Student: The target is a bacterial DUF4123 domain-containing protein: MTYLISPAEPTALKIKLAPLVKQLQAQWQPIEIRPIDQLQRAYSLEWTILINQRRLEGLLERNGQSIVLDGQLSDCAQFALWLRALIDPQYQLFFYDQGYSADIELREGITATEIVHRFSRWQTSEFPVFQLPFSPPKDTRPPAMPPHGSQLPGVVAI

The starting minibinder is: QSISKHSYNAALSINLFRELKKRLGVNIRFINDRDYAYLELRYPDGRVEKISDEEAEEIVRRLKSQ

In silico complex, binder last:
Amino acid sequence: MTYLISPAEPTALKIKLAPLVKQLQAQWQPIEIRPIDQLQRAYSLEWTILINQRRLEGLLERNGQSIVLDGQLSDCAQFALWLRALIDPQYQLFFYDQGYSADIELREGITATEIVHRFSRWQTSEFPVFQLPFSPPKDTRPPAMPPHGSQLPGVVAI
Amino acid sequence: QSISKHSYNAALSINLFRELKKRLGVNIRFINDRDYAYLELRYPDGRVEKISDEEAEEIVRRLKSQ
């Protein structure tokens, strides 16, 4: 499952790549870390760790304000708390799922159990819906930018 | 650095998701394929669109100006 950590709005926060790499290497072993040098890519860093004997994958957004996590909810919550502790508490950060069914602020004193509890009710009912109706098409679908991807709803033709 | 108008203003934020849900009534799914990130929007009429976060920000800006 994919989870996100970001501010509510863009801020002056910039999570810097080199300090983050050092902290990742110090805390998580084994770890795979790869900088992404292509500036046209949305991410500047990717990593893979083991946490609770499971894989967690992470991405740092190039603007330094958002992190994308792929892993189990409890592991992503633990990682998020570790990360929160490295970032100046003046910056608000929120933890939320890829479908935006819930969110929670990473406030001082928040626990991983509290985060897991916030999201557990939503996981059970939302999981299969988006996968089942989604037909895995061949490569015949139009790209996101051409007619379907760029249209706004609510105009006449429908 | 020298260029990409996309590298810093395309930030994922909760407000982007909130505004899309509020103004368009869509269900949102963030999709990350390592090299590609986009939002999948499912409209009430059943249409599905795949848009970049930049396209999503532009949509929200236009809707806010009405």
């Amino acid at each position: 499952m994919t989870y996100l950590i970001s501010p509510a709005e863009p801020t002056a926060l910039k999570i810097k790549l080199a300090p983050l790499v050092k902290q990742l290497q110090a805390q998580w072993q084994p770890i795979e870390i790869r900088p992404i040098d292509q500036l046209q890519r949305a991410y500047s860093l990717e990593w893979t760790i083991l946490i609770n004997q499971r894989r967690l994958e992470g991405l740092l957004e190039r603007n330094g304000q958002s992190i994308v996590l792929d892993g189990q909810l409890s592991d992503c919550a633990q990682f998020a708390l570790w990360l929160r502790a490295l970032i100046d508490p003046q910056y608000q950060l929120f933890f939320y799922d890829q479908g935006y069914s819930a969110d929670i602020e990473l406030r001082e004193g928040i626990t991983a159990t509290e985060i897991v509890h916030r999201f557990s009710r939503w996981q059970t009912s939302e999981f299969p819906v988006f996968q089942l109706p989604f037909s895995p098409p061949k490569d015949t679908r139009p790209p996101a930018m051409p007619p379907h991807g760029s249209q706004l709803p609510g105009v006449v033709a429908i | 650095q020298s260029i990409s108008k996309h590298s810093y203003n395309a930030a994922l934020s909760i407000n982007l998701f909130r505004e899309l849900k509020k103004r368009l009534g869509v269900n949102i799914r963030f999709i990350n394929d390592r090299d590609y990130a986009y939002l999948e929007l499912r409209y009430p009429d059943g249409r599905v669109e795949k848009i970049s976060d930049e396209e999503a920000e532009e949509i929200v800006r236009r809707l806010k100006s009405q």

Tutor: All structures and binding effects here are computed predictions, not measurements.

Student: What does L24Y do in the binder's first helix?

Tutor: Predicted affinity is essentially unchanged. Leu24 has no stable contact, and tyrosine only grazes target Met145. The pose shifts, and binder Arg34 loses its salt bridge to target Glu46. The starting design remains the reference.

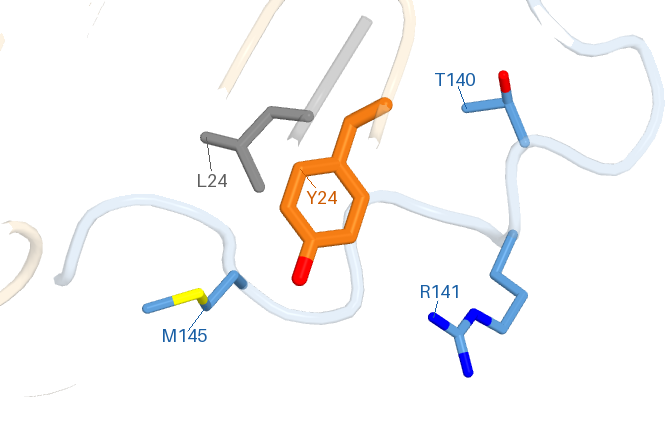
L24Y near target Thr140, Arg141 and Met145, with the old binder overlaid on the new pose; old side chain gray, new orange, target residues blue. Only one of the repeated predictions is pictured each time, with dashes for its possible hydrogen bonds; a bond that most other predictions lack is treated as absent in the text.

Student: And I14R, in the same helix?

Tutor: Computed binding goes up sharply, making this the reference. Ile14 lies against target Phe94, Tyr96, Tyr100 and Asp103. Arginine keeps that packing and pairs with Asp103, which binder Arg18 gives up. In the shifted pose, its backbone also hydrogen-bonds to target Ser6, Pro7 and Tyr96. A long, positively tipped chain plausibly suits aromatic rings bordered by an acid.

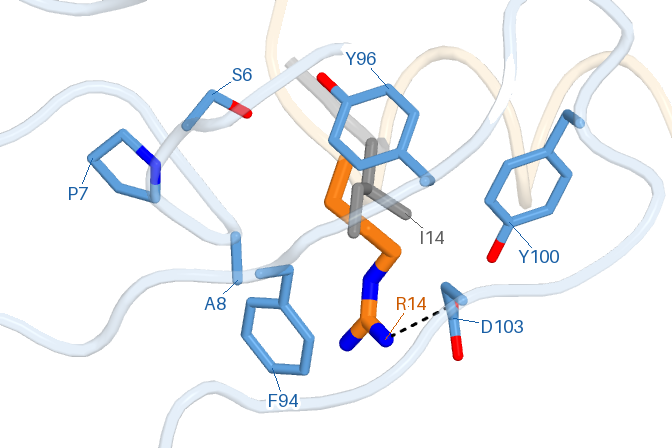
I14R among target Ser6, Pro7, Phe94, Tyr96, Tyr100 and Asp103.

Student: What about K5P with Y8S, in the N-terminal loop?

Tutor: The calculation is indifferent, so the reference stays. Neither residue at position 5 holds a contact, and serine loses only Tyr8's faint touch on target Leu39.

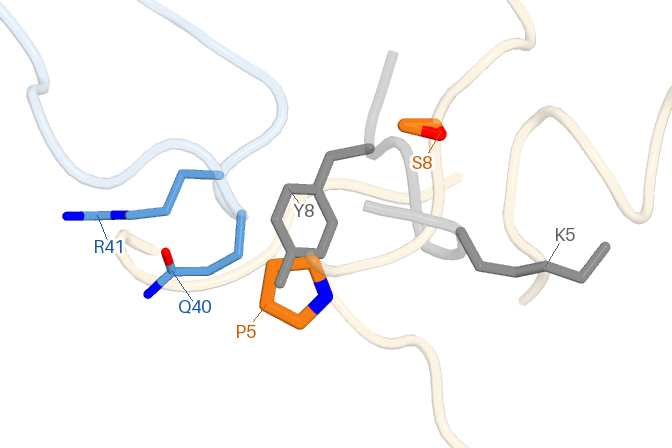
K5P and Y8S with target Gln40 and Arg41, the old binder overlaid on the new pose.

Student: Suppose Y8S comes with S13R, just before the first helix.

Tutor: That mutant is strongly disfavored by the calculation and dropped. Ser8 again touches nothing. Ser13 hydrogen-bonds to the backbone of target Ala8 and rests against Glu9, whereas arginine pairs with target Glu61. The pose moves and binder Arg14 loses its backbone hydrogen bonds, which may outweigh the new salt bridge.

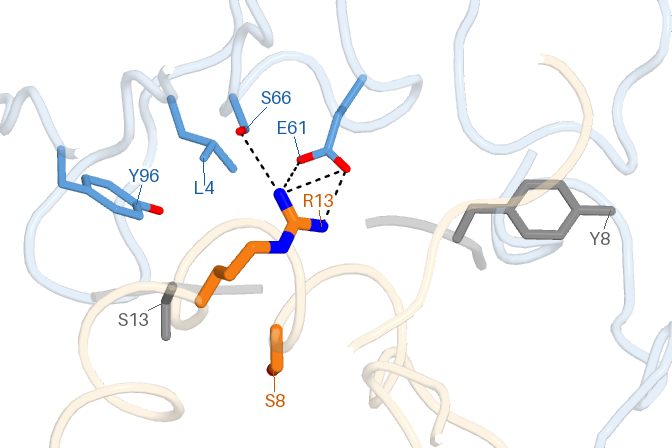
S13R and Y8S with target Leu4, Glu61, Ser66 and Tyr96, the old binder overlaid on the new pose.

Student: How about N15D in the first helix with A37L in the second strand?

Tutor: Predicted affinity is far lower, and we keep the reference. Asn15 hydrogen-bonds to target Ala8 and Glu9, while Ala37 brushes target Ala42 and Tyr43. The mutant cannot be placed reliably. Aspartate might repel Glu9, or leucine might crowd its neighbors, but the effects cannot be separated.

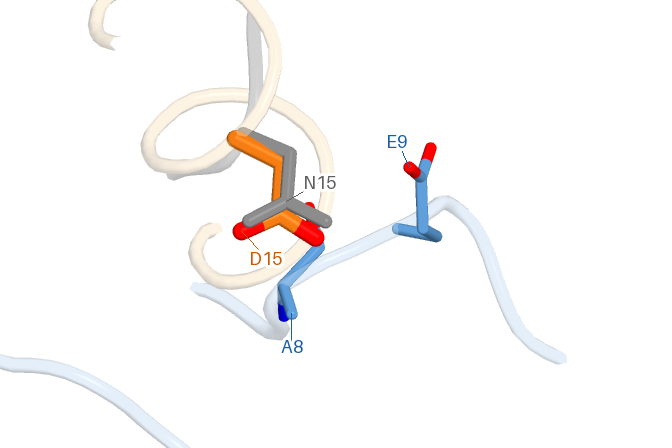
N15D beside target Ala8 and Glu9, with the mutant overlaid on the earlier pose.

Student: What happens with F17A, also in the first helix?

Tutor: Computed binding goes down, so Phe17 stays. Its ring lies against target Leu4, Tyr96 and Tyr100, and alanine retains only Tyr100. Binder Ile28, Phe30 and Leu39 gather on Tyr100 as the pose shifts, but Arg14 loses its backbone hydrogen bonds. The ring probably fills hydrophobic space and keeps the helix seated.

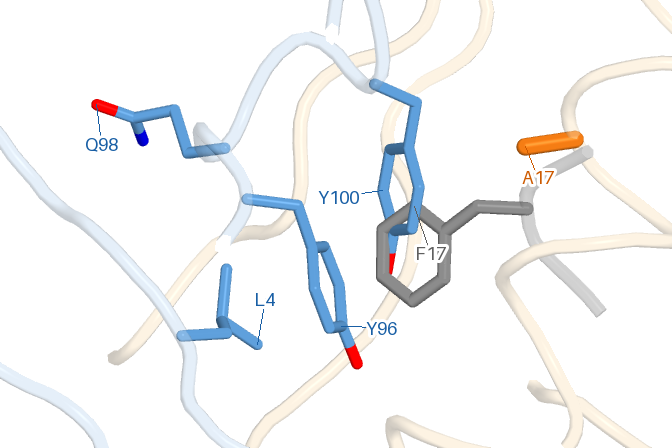
F17A near target Leu4, Tyr96, Gln98 and Tyr100.

Student: And the loop mutations S7W and R34L?

Tutor: The calculation heavily disfavors them, and neither is kept. Ser7 has no lasting contact. Binder Arg34 hydrogen-bonds through its backbone to target Arg41 and sits near the target's own Arg34. Removing that like-charge pairing might sound helpful, but the mutant has no dependable pose to explain the loss.

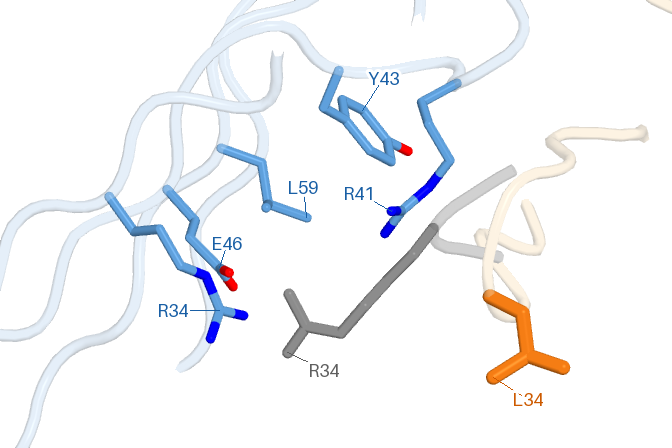
R34L near target Arg34, Arg41 and Glu46, with the mutant overlaid on the earlier pose.

Student: What does I28V do in the first strand?

Tutor: Computed binding hardly moves, and Ile28 stays. Isoleucine skims target Gln98 and Gly99, and valine skims those and Tyr100. Binder Arg14 loses its hydrogen bond to target Tyr96, with no evident net cost.

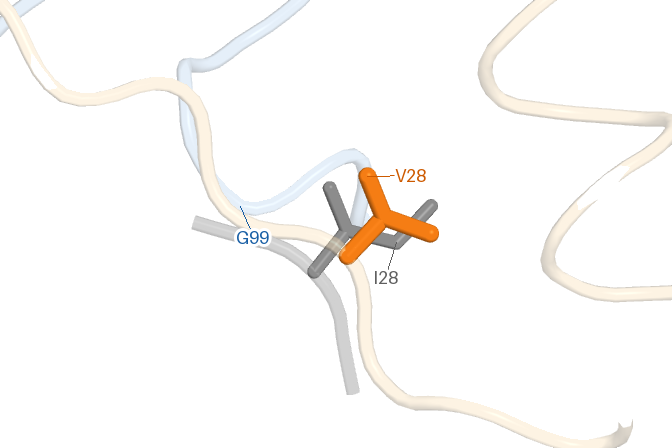
I28V beside target Gly99.

Student: What about K21W in the first helix with R34M?

Tutor: Predicted affinity is much lower, so the reference holds. Lys21 hydrogen-bonds to the backbone of target Tyr100, and binder Arg34 to target Arg41, but the mutant's placement is too uncertain to read new contacts. Both mutants replacing Arg34 with a nonpolar residue fare badly, though each carries another mutation.

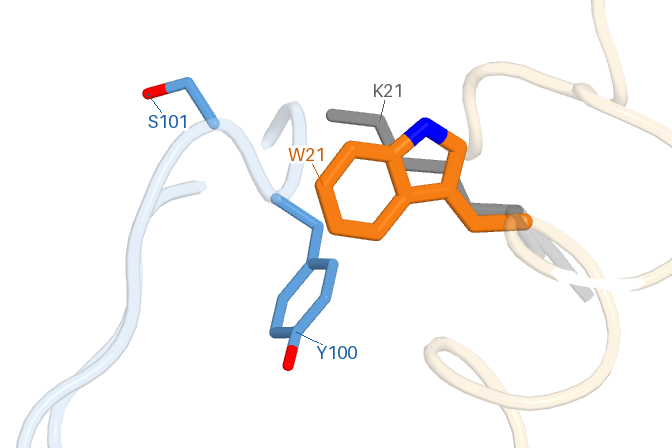
K21W near target Tyr100 and Ser101, with the mutant overlaid on the earlier pose.

Student: And S13R together with N15K?

Tutor: Computed binding goes down steeply, and both are discarded. Arg13 pairs with target Glu61 and Lys15 with target Glu9, but the hydrogen bonds of Ser13 and Asn15 to target Ala8 disappear. The pose shifts, again breaking binder Arg14's backbone bonds. Added charge pairs apparently cannot replace that close fit.

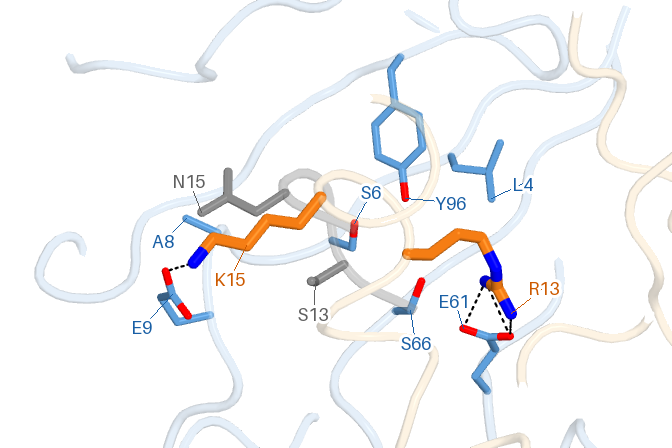
S13R and N15K near target Ala8, Glu9 and Glu61.

Student: What if S13R accompanies R14L?

Tutor: Predicted affinity is about level, and the reference is unchanged. The binder takes a different pose, with Arg13 against target Tyr100. Leu14 packs against target Ala8, Phe94, Tyr96 and Tyr100, without arginine's salt bridge or backbone bonds. The contacts don't explain the tie, but it shows that Arg13's effect depends on context.

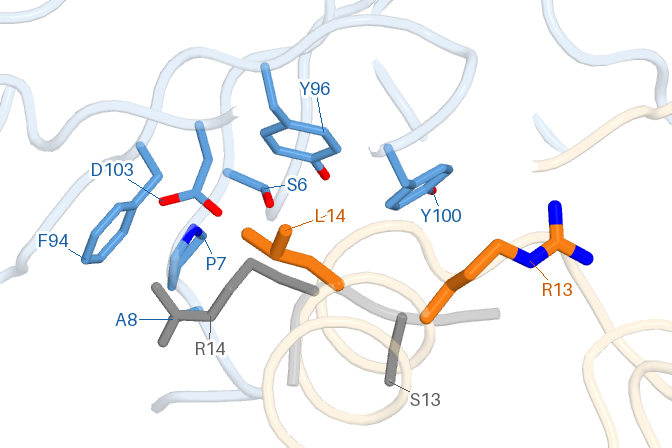
S13R and R14L near target Phe94, Tyr96, Tyr100 and Asp103, the old binder overlaid on the new pose.

Student: How does Y8R fare with I28F?

Tutor: The pair is disfavored by the calculation and left behind. Arg8 loses tyrosine's light contact with target Leu39. Phe28 packs more closely than isoleucine against target Gly99 and Tyr100, and binder Lys21 also settles against Tyr100 as the pose shifts. These contacts offer no clear reason for the decline.

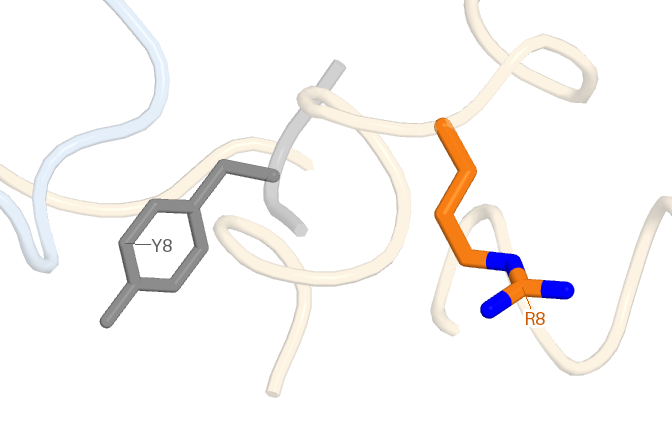
Y8R, with the old binder overlaid on the new pose and no target residue close enough to draw.

Student: What about S4P near the N-terminus with N32H in the first strand?

Tutor: Predicted affinity is higher, and this mutant becomes the reference. Position 4 makes no stable contact either way. Asn32 rests against target Tyr43; in a shifted pose, histidine also reaches target Val68 and hydrogen-bonds to Asp70. A ring that both packs and donates a hydrogen bond seems suited here, though proline may contribute.

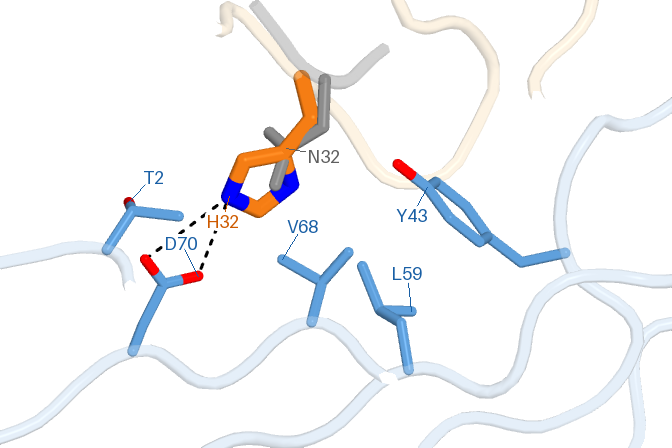
N32H near target Tyr43, Val68 and Asp70.

Student: And R14W with the loop mutation D35E?

Tutor: Computed binding goes down, so neither is adopted. Tryptophan keeps the aromatic packing and hydrogen-bonds to target Tyr100 and Asp103, but lacks arginine's salt bridge and backbone bond to Tyr96. Glu35 still touches target Arg41, without Asp35's salt bridge. Either lost charge pair could matter.

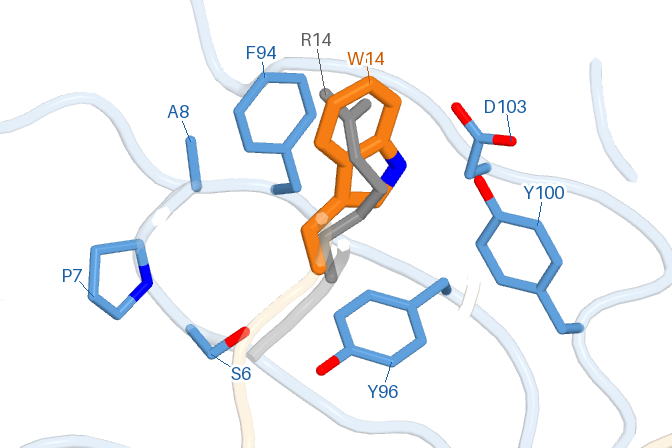
R14W among target Phe94, Tyr96, Tyr100 and Asp103.

Student: What do N9S and L12Y do in the N-terminal loop?

Tutor: They are favored by the calculation and enter the reference. Position 9 brushes target Ala42 before and after. Leu12 lightly touches target Leu4, Ser6, Glu61 and Ser66, while tyrosine grazes Ser6, Ser66 and Tyr96. Binder Ser13 loses its hydrogen bond to target Ala8. Nothing here accounts for the gain.

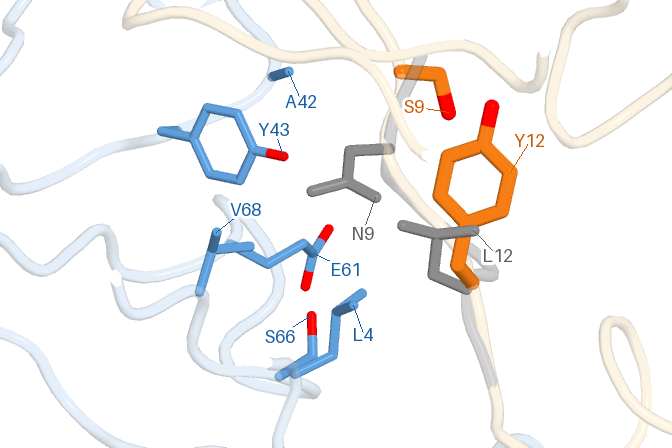
N9S and L12Y near target Leu4, Ala42, Glu61 and Ser66.

Student: And R14F with H32N?

Tutor: Predicted affinity is lower, so the reference stands. In a different pose, Phe14 keeps the aromatic packing but loses the backbone bonds and the salt bridge to target Asp103. Asn32 gives up target Tyr43, Val68 and Asp70, barely reaching Pro143. Either mutation could be responsible.

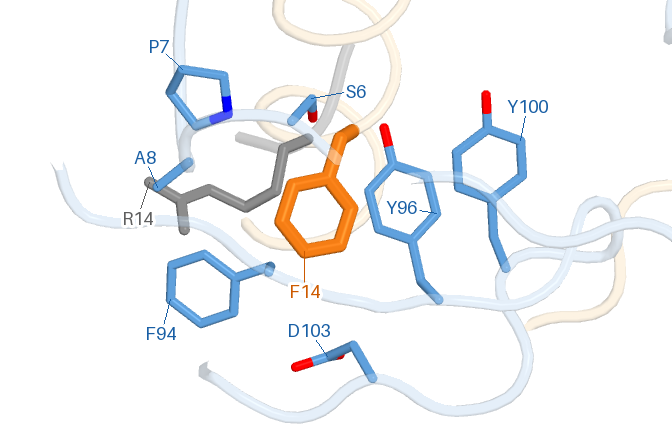
R14F near target Phe94, Tyr96, Tyr100 and Asp103, the old binder overlaid on the new pose.

Student: Which design comes out best?

Tutor: The one carrying S4P, N9S, L12Y, I14R and N32H, with a confidently modelled interface and predicted affinity far above the start: QSIPKHSYSAAYSRNLFRELKKRLGVNIRFIHDRDYAYLELRYPDGRVEKISDEEAEEIVRRLKSQ

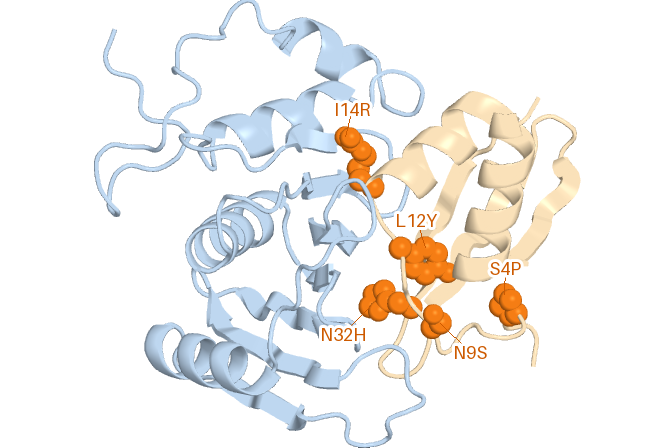
The final complex, with the target pale blue, the binder pale orange and the changed side chains as orange spheres.

Student: So what does this target want from a binder?

Tutor: The predictions favor a helix seated against the target's Phe94, Tyr96 and Tyr100. Binder position 14 has the best support for arginine, which packs there and pairs with target Asp103. Position 17 favors a large hydrophobic ring, while Asn15 offers a small, neutral hydrogen-bonding partner to target Glu9.

Along the binder's first strand, Phe30, never varied, packs against target Leu4, Val68 and Gln98, and histidine appears to suit position 32, beside target Tyr43 and Asp70. In the following loop, binder Arg34 and Asp35 complement target Glu46 and Arg41.

The predictions argue against shrinking Phe17 or gaining salt bridges at the expense of the backbone bonds around position 14. Less certainly, since the mutations come in pairs, they discourage aromatic residues at 14, charges at 15 and nonpolar residues at 34.